# A nanobody against a Plasmodiidae glutaredoxin-like protein

The starting design was a nanobody whose three binding loops, CDR1 to CDR3, lay across helices, strands and loops of a glutaredoxin-like protein from Plasmodiidae. All structures were modelled and all effects on binding predicted from them, not measured.

Target: MDFIKVEDQRKYIEGNKGYQLFYLNSSTSKEYGSHIDVLNMMLEDYSSVLKIYVINVVDDNNKYEFQFYAKSQLIKSFVNTNIGSITSFLRKYMQTLSYEQDTEEKNKEKEREKQIIERIQNLLKNNKIILFMKGTKTFPQCKFSNAVIFMLNSMKIKYETYNILEDQDIRAHLKIYSNWPTYPQLYINTELIGGHDIIKSMYDNNELALIIPDDCFEE

Starting nanobody: EVQLVESGGGLVQAGGSLRLSCAASGFDFRILIRYWYRQAPGKEREWVAAIASTGRTKYADSVKGRFTISRDNSKNTVYLQMNSLKPEDTAVYYCNVLHISREQSLERYWGQGTQVTVSS

The two are predicted to dock like this:
């Protein structure tokens, strides 16, 4: 709790990004002692978010004021107001703030997940055949990814690859999106065909070529 | 387990048409390819047509231009439209599916068949 001069109050308000309560009273006022005690208790409850300032004024009219600022803007002023009303206002204001912060963080995470899902959907829609794999077509980094590349290359088809080792958002979320826990994953016309074992079984039985769209064959 | 029920067979005169249906039920993930096969008396079962989950179709040379395979995914049903039927098309027609289970197992299922008889 900071004891400051009235002429310095503006300096403490300007550029402040937090929450501030200013108490203006004479130190000889009857209520001063009891108000300071309550302000100290408020500080114990809100010290991480609220700064409290005491301004000694020479007004002998037994007049006192509480001023609440948020981000350098005066939100509310209380003149000769029972301190219980100030504590009730702060409690309600701080509860609303907590709720808005929690809701904002939830909304940010939900929006981030939505953006990742949209990226997955766009990758699937923009590429008739796409293999999500560990490594690249030239440099596979997993024996299963390499085996699928070999099979697809032998079929002389046009296909795209996506290296999930370079995109942890896709790597994590595509497993959930497809309900398929492993890589590689082959997609054709936005539909999951399967991983290595499914692709190999279809390849060995000459059934993999049946599911390739006609315009995806080279030459 | 996947169950396949064929319907639409019957007796038809040469040059006529029939439409076969095969309804699938009990799959737990995805049917990748749907097939029609047929078996004439005294002959081996032969492949007739296929439709992949991607929409690609393929036909045996003996039926190309006369038969059309199609699907209705909302009803989990595959069709075989058979036009310009010939006596040699007389057979029991079977549907077959290649299914992938949620346990990542590749499985194949057969229907019980439907009789098609083409009279001269």
């Amino acid at each position: 709790m900071d004891f400051i001069k009235v002429e310095d109050q503006r300096k403490y308000i300007e550029g402040n990004k937090g929450y501030q309560l200013f108490y203006l009273n004479s130190s000889t006022s009857k209520e001063y002692g009891s108000h300071i005690d309550v302000l100290n208790m408020m500080l114990e409850d809100y010290s991480s978010v609220l700064k409290i300032y005491v301004i000694n004024v020479v007004d002998d009219n037994n007049k006192y004021e509480f001023q609440f600022y948020a981000k350098s803007q005066l939100i509310k002023s209380f003149v000769n107001t029972n301190i219980g009303s100030i504590t009730s206002f702060l409690r309600k204001y701080m509860q609303t703030l907590s709720y808005e912060q929690d809701t904002e963080e939830k909304n940010k995470e939900k929006e981030r997940e939505k953006q990742i899902i949209e990226r997955i959907q766009n990758l699937l829609k923009n590429n008739k055949i796409i293999l999500f794999m560990k490594g690249t077509k030239t440099f596979p980094q997993c024996k299963f990814s390499n085996a699928v590349i070999f099979m697809l290359n032998s079929m002389k088809i046009k296909y795209e690859t996506y290296n999930i080792l370079e995109d942890q958002d896709i790597r994590a979320h595509l497993k959930i999106y497809s309900n398929w826990p492993t890589y590689p994953q082959l997609y054709i016309n936005t539909e999951l065909i399967g991983g290595h074992d499914i692709i190999k079984s279809m390849y060995d039985n000459n059934e993999l070529a049946l599911i390739i769209p006609d315009d995806c064959f080279e030459e | 387990e996947v169950q396949l029920v064929e319907s639409g067979g019957g007796l038809v005169q040469a040059g006529g048409s029939l439409r076969l249906s095969c309804a699938a039920s009990g799959f737990d993930f995805r049917i990748l390819i749907r097939y029609w096969y047929r078996q004439a008396p005294g002959k081996e079962r032969e492949w007739v047509a296929a439709i992949a989950s991607t929409g690609r179709t393929k036909y045996a040379d003996s039926v190309k231009g006369r038969f059309t395979i199609s699907r209705d995914n909302s009803k989990n049903t595959v069709y075989l439209q058979m036009n310009s039927l010939k006596p040699e098309d007389t057979a029991v027609y079977y549907c077959n599916v290649l299914h992938i289970s949620r346990e990542q197992s590749l499985e194949r299922y057969w229907g019980q068949g439907t009789q098609v008889t083409v009279s001269s």

Numbering is sequential along each chain; residues cited above 120 belong to the target, the rest to the binder.

The binder's Leu32 and Leu98 rested on Met202, while Ile33 lay against Glu207, Leu210 and Ile211. Phe29, Ile100 and Gln104 gathered around Trp180. Arg56 and Arg108 formed salt bridges with Asp214 and Glu207, respectively.

## Round 1: Arg30Phe, Gln104Gly

Arg30Phe with Gln104Gly ranked far worse than the start. Phenylalanine cannot supply Arg30's hydrogen bond to the Leu192 backbone, and glycine has no side chain to lay against Trp180. These are only plausible causes, since the variant could not be placed reliably.

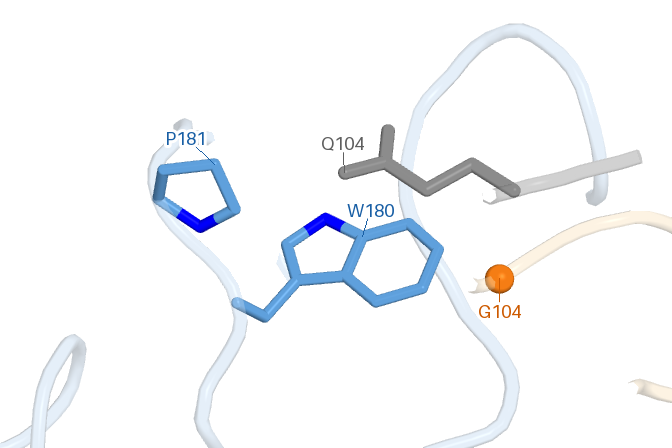
Gln104Gly beside Trp180 and Pro181, with the old side chain gray, the new residue orange and target residues blue. These views use one predicted model apiece and draw its polar contacts as dashes; some don't hold up in repeat predictions, and the text doesn't count them.

## Round 2: Arg30Phe, Ile33Leu, Gln104Gly

The same pair plus Ile33Leu also made predicted binding far weaker than at the start. Leucine rebranched the side chain that had met Leu210 and Ile211, but its effect was inseparable from the others, and the pose was uncertain.

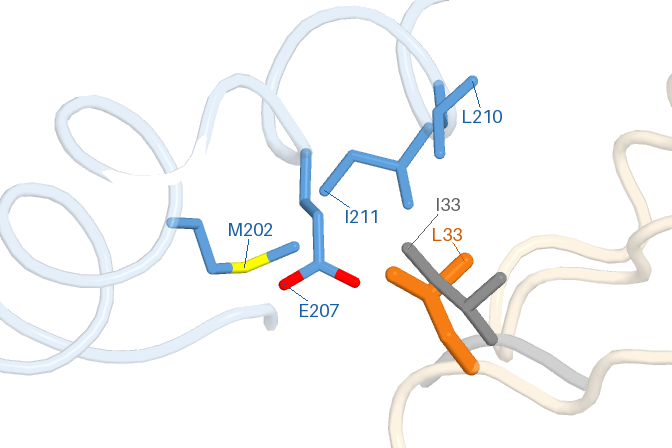
Ile33Leu among the target's Met202, Glu207, Leu210 and Ile211.

## Round 3: Leu32Ala, Tyr35Arg

Computed binding went down with Leu32Ala and Tyr35Arg. Arg35 replaced a hydrogen bond to Glu207 with a salt bridge, but Ala32 no longer reached Met202, and Phe29 left Trp180. Lost nonpolar contact may have outweighed the new charge pair.

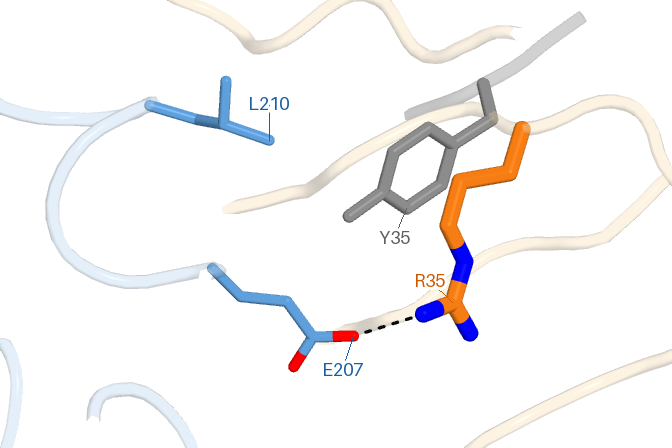
Tyr35Arg beside the target's Glu207 and Leu210.

## Round 4: Leu32Gly, Arg108Tyr

Leu32Gly and Arg108Tyr together reduced predicted binding. Position 32 again lost Met202, while Tyr108 merely grazed Asn205 and Glu207 in place of the salt bridge. Either loss could have mattered.

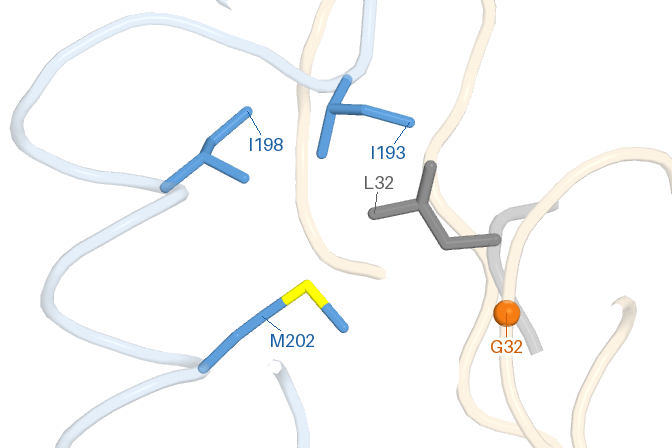
Leu32Gly near the target's Ile193, Ile198 and Met202.

## Round 5: Leu32Trp, Ile33Arg, Arg56Tyr

The combination of Leu32Trp, Ile33Arg and Arg56Tyr ranked far worse. No dependable pose emerged, but added bulk by Met202, a charge by Leu210 and Ile211, and removal of the Asp214 salt bridge were all possible costs.

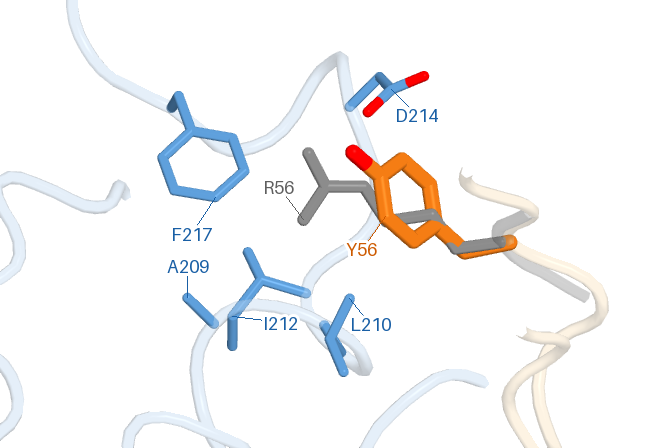
Arg56Tyr, overlaid on the earlier design's pose, near the target's Leu210, Asp214 and Phe217.

## Round 6: Phe29Met, Ala52Ser, Leu98Tyr

Predicted binding fell sharply with Phe29Met, Ala52Ser and Leu98Tyr. The original residues had touched Trp180, Ile211 and Met202, respectively. The variant's placement was too uncertain for contacts to explain the drop.

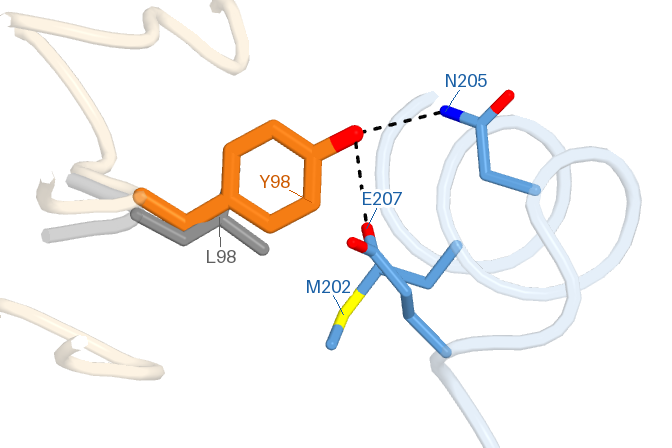
Leu98Tyr near the target's Met202, Asn205 and Glu207.

## Round 7: Ala52Gly, Ser53Met

Predicted binding rose sharply with Ala52Gly and Ser53Met. In CDR2, Ser53 had only brushed Glu191 and Ile193, whereas methionine lay against both and reached Ile211. Gly52 kept just faint contact, and Phe29 left Trp180. The long, flexible methionine probably filled space that serine had left open, perhaps with glycine making room. Both mutations were carried forward.

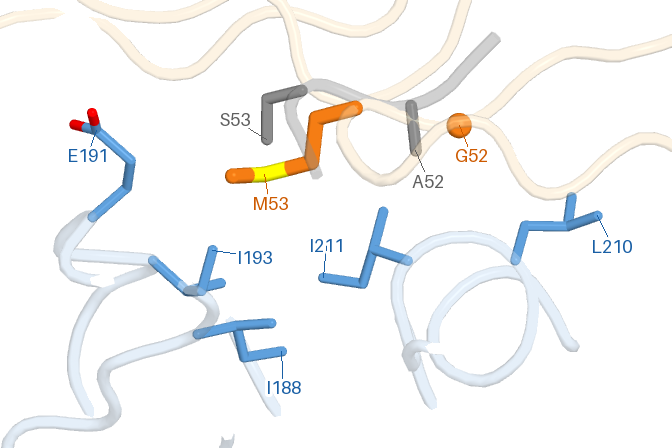
Ser53Met and Ala52Gly with the target's Glu191, Ile193, Leu210 and Ile211.

## Round 8: Met53Val, Leu98Asn

Met53Val with Leu98Asn ranked worse than the round 7 design. The shorter valine kept Ile211 but lost Glu191 and Ile193. Asn98 traded contact with Met202 for a hydrogen bond to Glu207, which apparently did not repay the lost coverage.

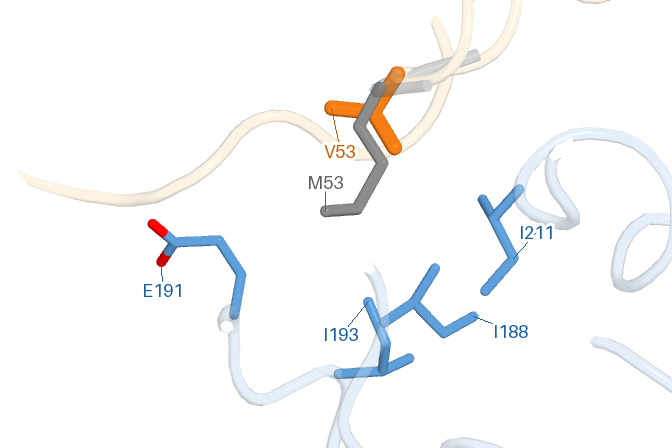
Met53Val among the target's Ile188, Glu191, Ile193 and Ile211.

## Round 9: Met53Leu, Arg56Asp

Met53Leu and Arg56Asp were expected to hurt binding greatly. Leu53 retained only Glu191. Asp56 touched Pro213 but gave up arginine's Asp214 salt bridge, Ala209 backbone hydrogen bond and contacts with Leu210 and Phe217. Lys58 paired with Asp214 instead, evidently too little compensation.

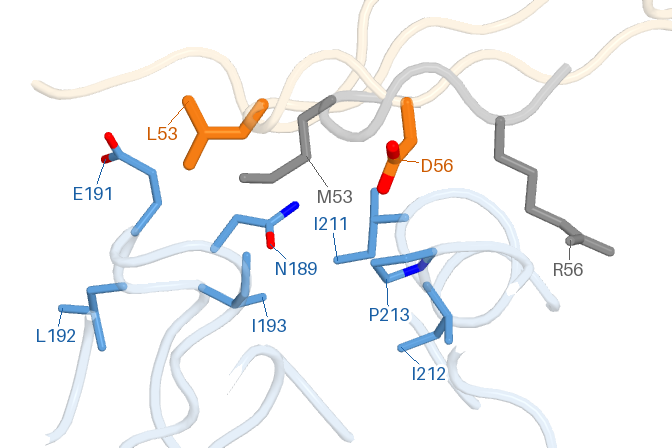
Arg56Asp and Met53Leu with the target's Glu191, Ile193, Ile211 and Pro213.

## Round 10: Arg30Gln, Gln104Arg, Ser105Thr

Arg30Gln, Gln104Arg and Ser105Thr left predicted binding essentially unchanged. Arg104 added Leu192 to its Trp180 contact, Gln30 lost a salt bridge to Glu191 and the Leu192 backbone bond, and Thr105 made no lasting contact. Gains and losses may have cancelled, and none of the mutations was kept.

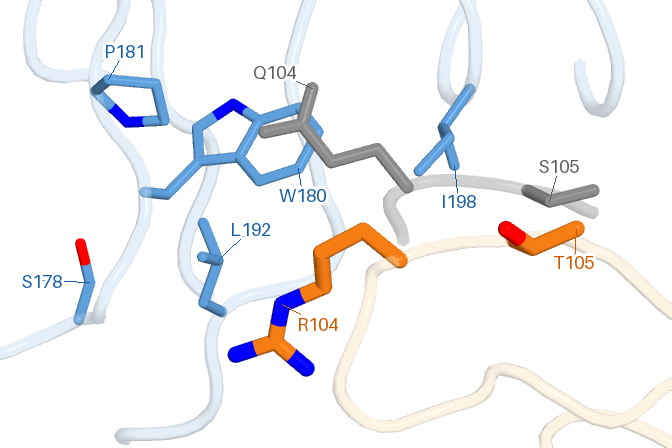
Gln104Arg and Ser105Thr near the target's Trp180, Leu192 and Ile198.

## Round 11: Ile100Arg, Gln104Arg

Computed binding went up with Ile100Arg and Gln104Arg, both in CDR3. Ile100 had offered only nonpolar contact with Trp180 and Ile198. Arg100 stayed against Trp180 and hydrogen-bonded to the backbone of Leu192 and Ile193, although Arg30 lost its own bond to Leu192. Arg104 lay on Trp180 and Pro181 and bonded to the side chain and backbone of Asn179.

Arginine probably suited this site because its long stem can cover an aromatic ring while its tip donates hydrogen bonds to carbonyl oxygens. Both mutations joined the best design so far.

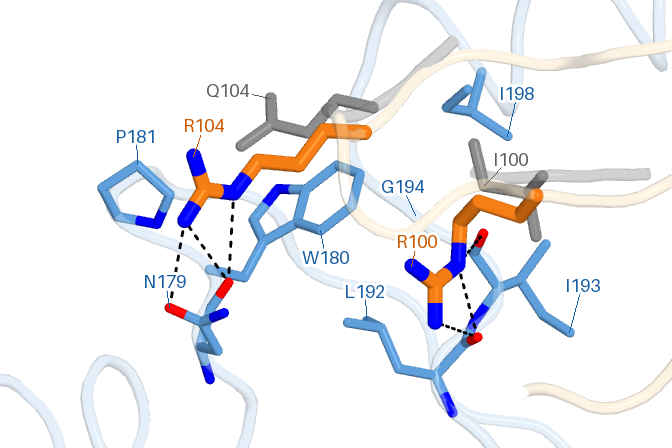
Ile100Arg and Gln104Arg with the target's Asn179, Trp180, Leu192 and Ile193.

## Round 12: Arg30His, Arg100Tyr, Arg104Val

Arg30His, Arg100Tyr and Arg104Val ranked far worse than the round 11 design. Tyr100 and Val104 still touched Trp180, but the hydrogen bonds to Asn179, Leu192 and Ile193 vanished, suggesting that covering the ring was not enough. His30 also exchanged the Glu191 salt bridge for a hydrogen bond.

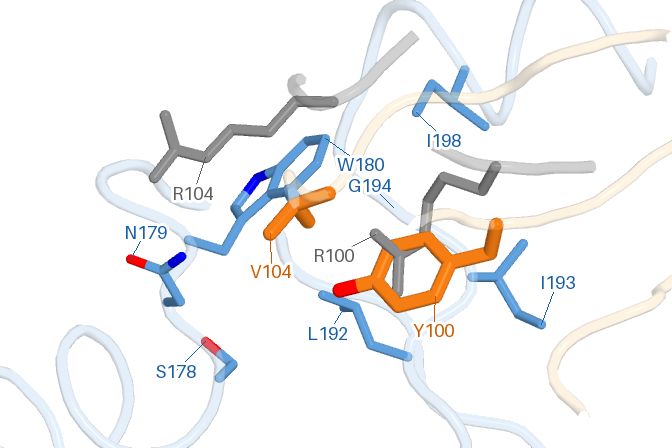
Arg100Tyr and Arg104Val near the target's Asn179, Trp180, Leu192 and Ile193.

## Round 13: Arg30Leu, Tyr35Trp, Arg56Gln

With Arg30Leu, Tyr35Trp and Arg56Gln, computed binding stayed about level. Leu30 touched Glu191 without a salt bridge, and Trp35 lost the Glu207 hydrogen bond but gained Leu210. Gln56 kept Leu210 and hydrogen-bonded to Asp214, preserving more of arginine's role than aspartate had. The variant was not retained.

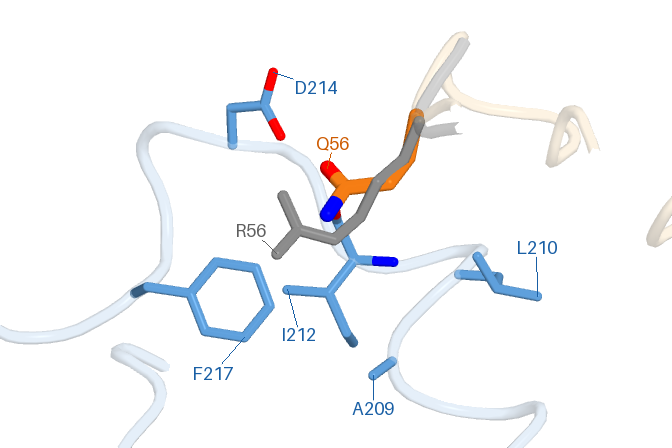
Arg56Gln beside the target's Leu210, Asp214 and Phe217.

## Round 14: Arg30Ile, Arg100Ile

Predicted binding was weaker after Arg30Ile and Arg100Ile. The isoleucines touched Glu191 and Ile193, respectively, but could form neither the salt bridge nor the backbone hydrogen bonds. Arg104 also shifted its bonding from Asn179 to the Ser178 backbone.

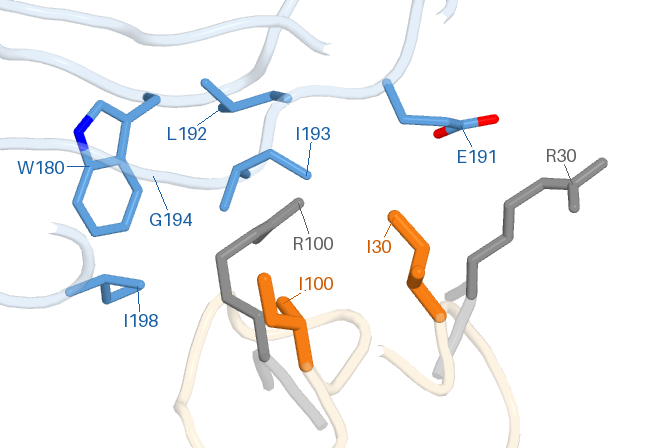
Arg100Ile and Arg30Ile with the target's Trp180, Glu191, Leu192 and Ile193.

## Round 15: Thr54Ser, Arg100Ile

Thr54Ser paired with Arg100Ile ranked worse. Ser54 kept Ile211 and Pro213, lost Ile212 and bonded to the Leu210 backbone. Ile100 again lacked arginine's backbone bonds, a likely cost shared with round 14, though never tested alone.

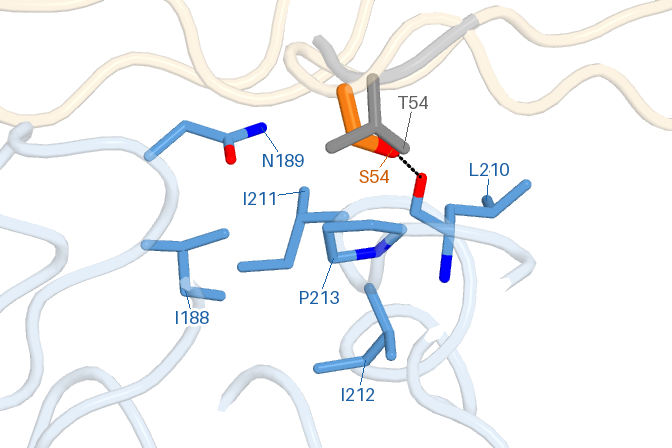
Thr54Ser beside the target's Leu210, Ile211, Ile212 and Pro213.

## Round 16: Arg30Leu, Thr57Ile, Ser105Thr

Arg30Leu, Thr57Ile and Ser105Thr improved predicted binding. Leu30 stayed against Glu191 without the salt bridge, Ile57 lost a glancing contact with Leu210, and Thr105, like serine, only skimmed Ile198. These contacts explain little. The gain may have been indirect, as Leu32 now reached Ile193, and Tyr35 and Ala50 reached Leu210. All three mutations were kept.

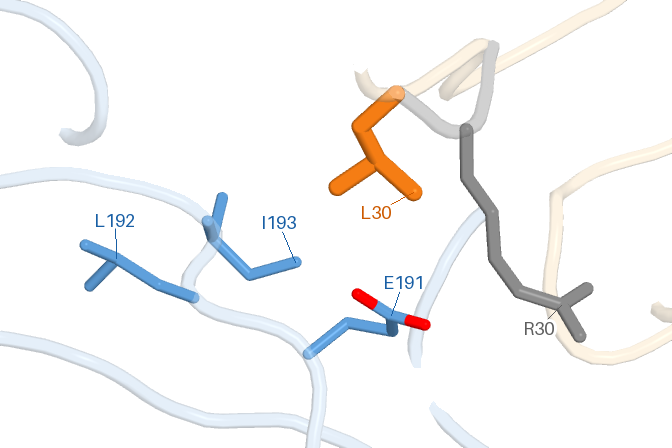
Arg30Leu beside the target's Glu191, Leu192 and Ile193.

## The resulting design

The round 16 design was the best overall and ranked far better than the start, with a confidently modelled interface. It carried Arg30Leu, Ala52Gly, Ser53Met, Thr57Ile, Ile100Arg, Gln104Arg and Ser105Thr.

Final nanobody: EVQLVESGGGLVQAGGSLRLSCAASGFDFLILIRYWYRQAPGKEREWVAAIGMTGRIKYADSVKGRFTISRDNSKNTVYLQMNSLKPEDTAVYYCNVLHRSRERTLERYWGQGTQVTVSS

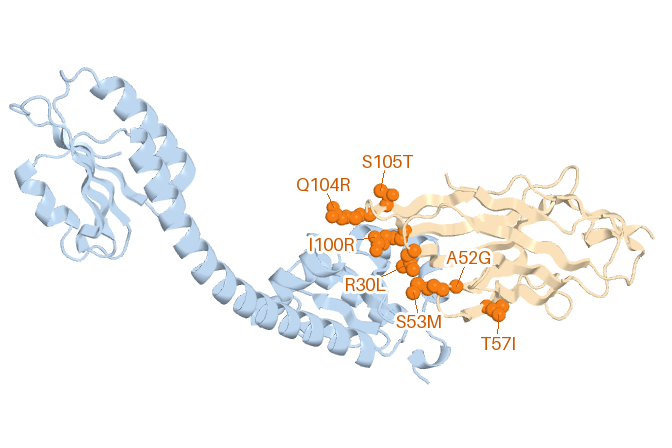
The final complex, with the target pale blue, the binder pale orange and side chains that differ from the start as orange spheres.

## What this target wants from a binder

The predictions favored nonpolar coverage of Ile193, Met202, Leu210 and Ile211, supplied by the binder's Leu32, Ile33, Leu98 and a long Met53 next to Gly52. Around that core they favored hydrogen-bond donors: arginines at 100 and 104 to cover Trp180 and reach the nearby backbone, Tyr35 and Arg108 toward Glu207, and Arg56 toward Asp214. Position 30 needed no charge, and Trp35 and Gln56 were tolerated together alongside Leu30.

They disfavored variants that shrank position 32, put valine or leucine at 53, made 56 acidic or replaced Arg100 with isoleucine or tyrosine. Because mutations always came in groups, each positional preference remains an inference.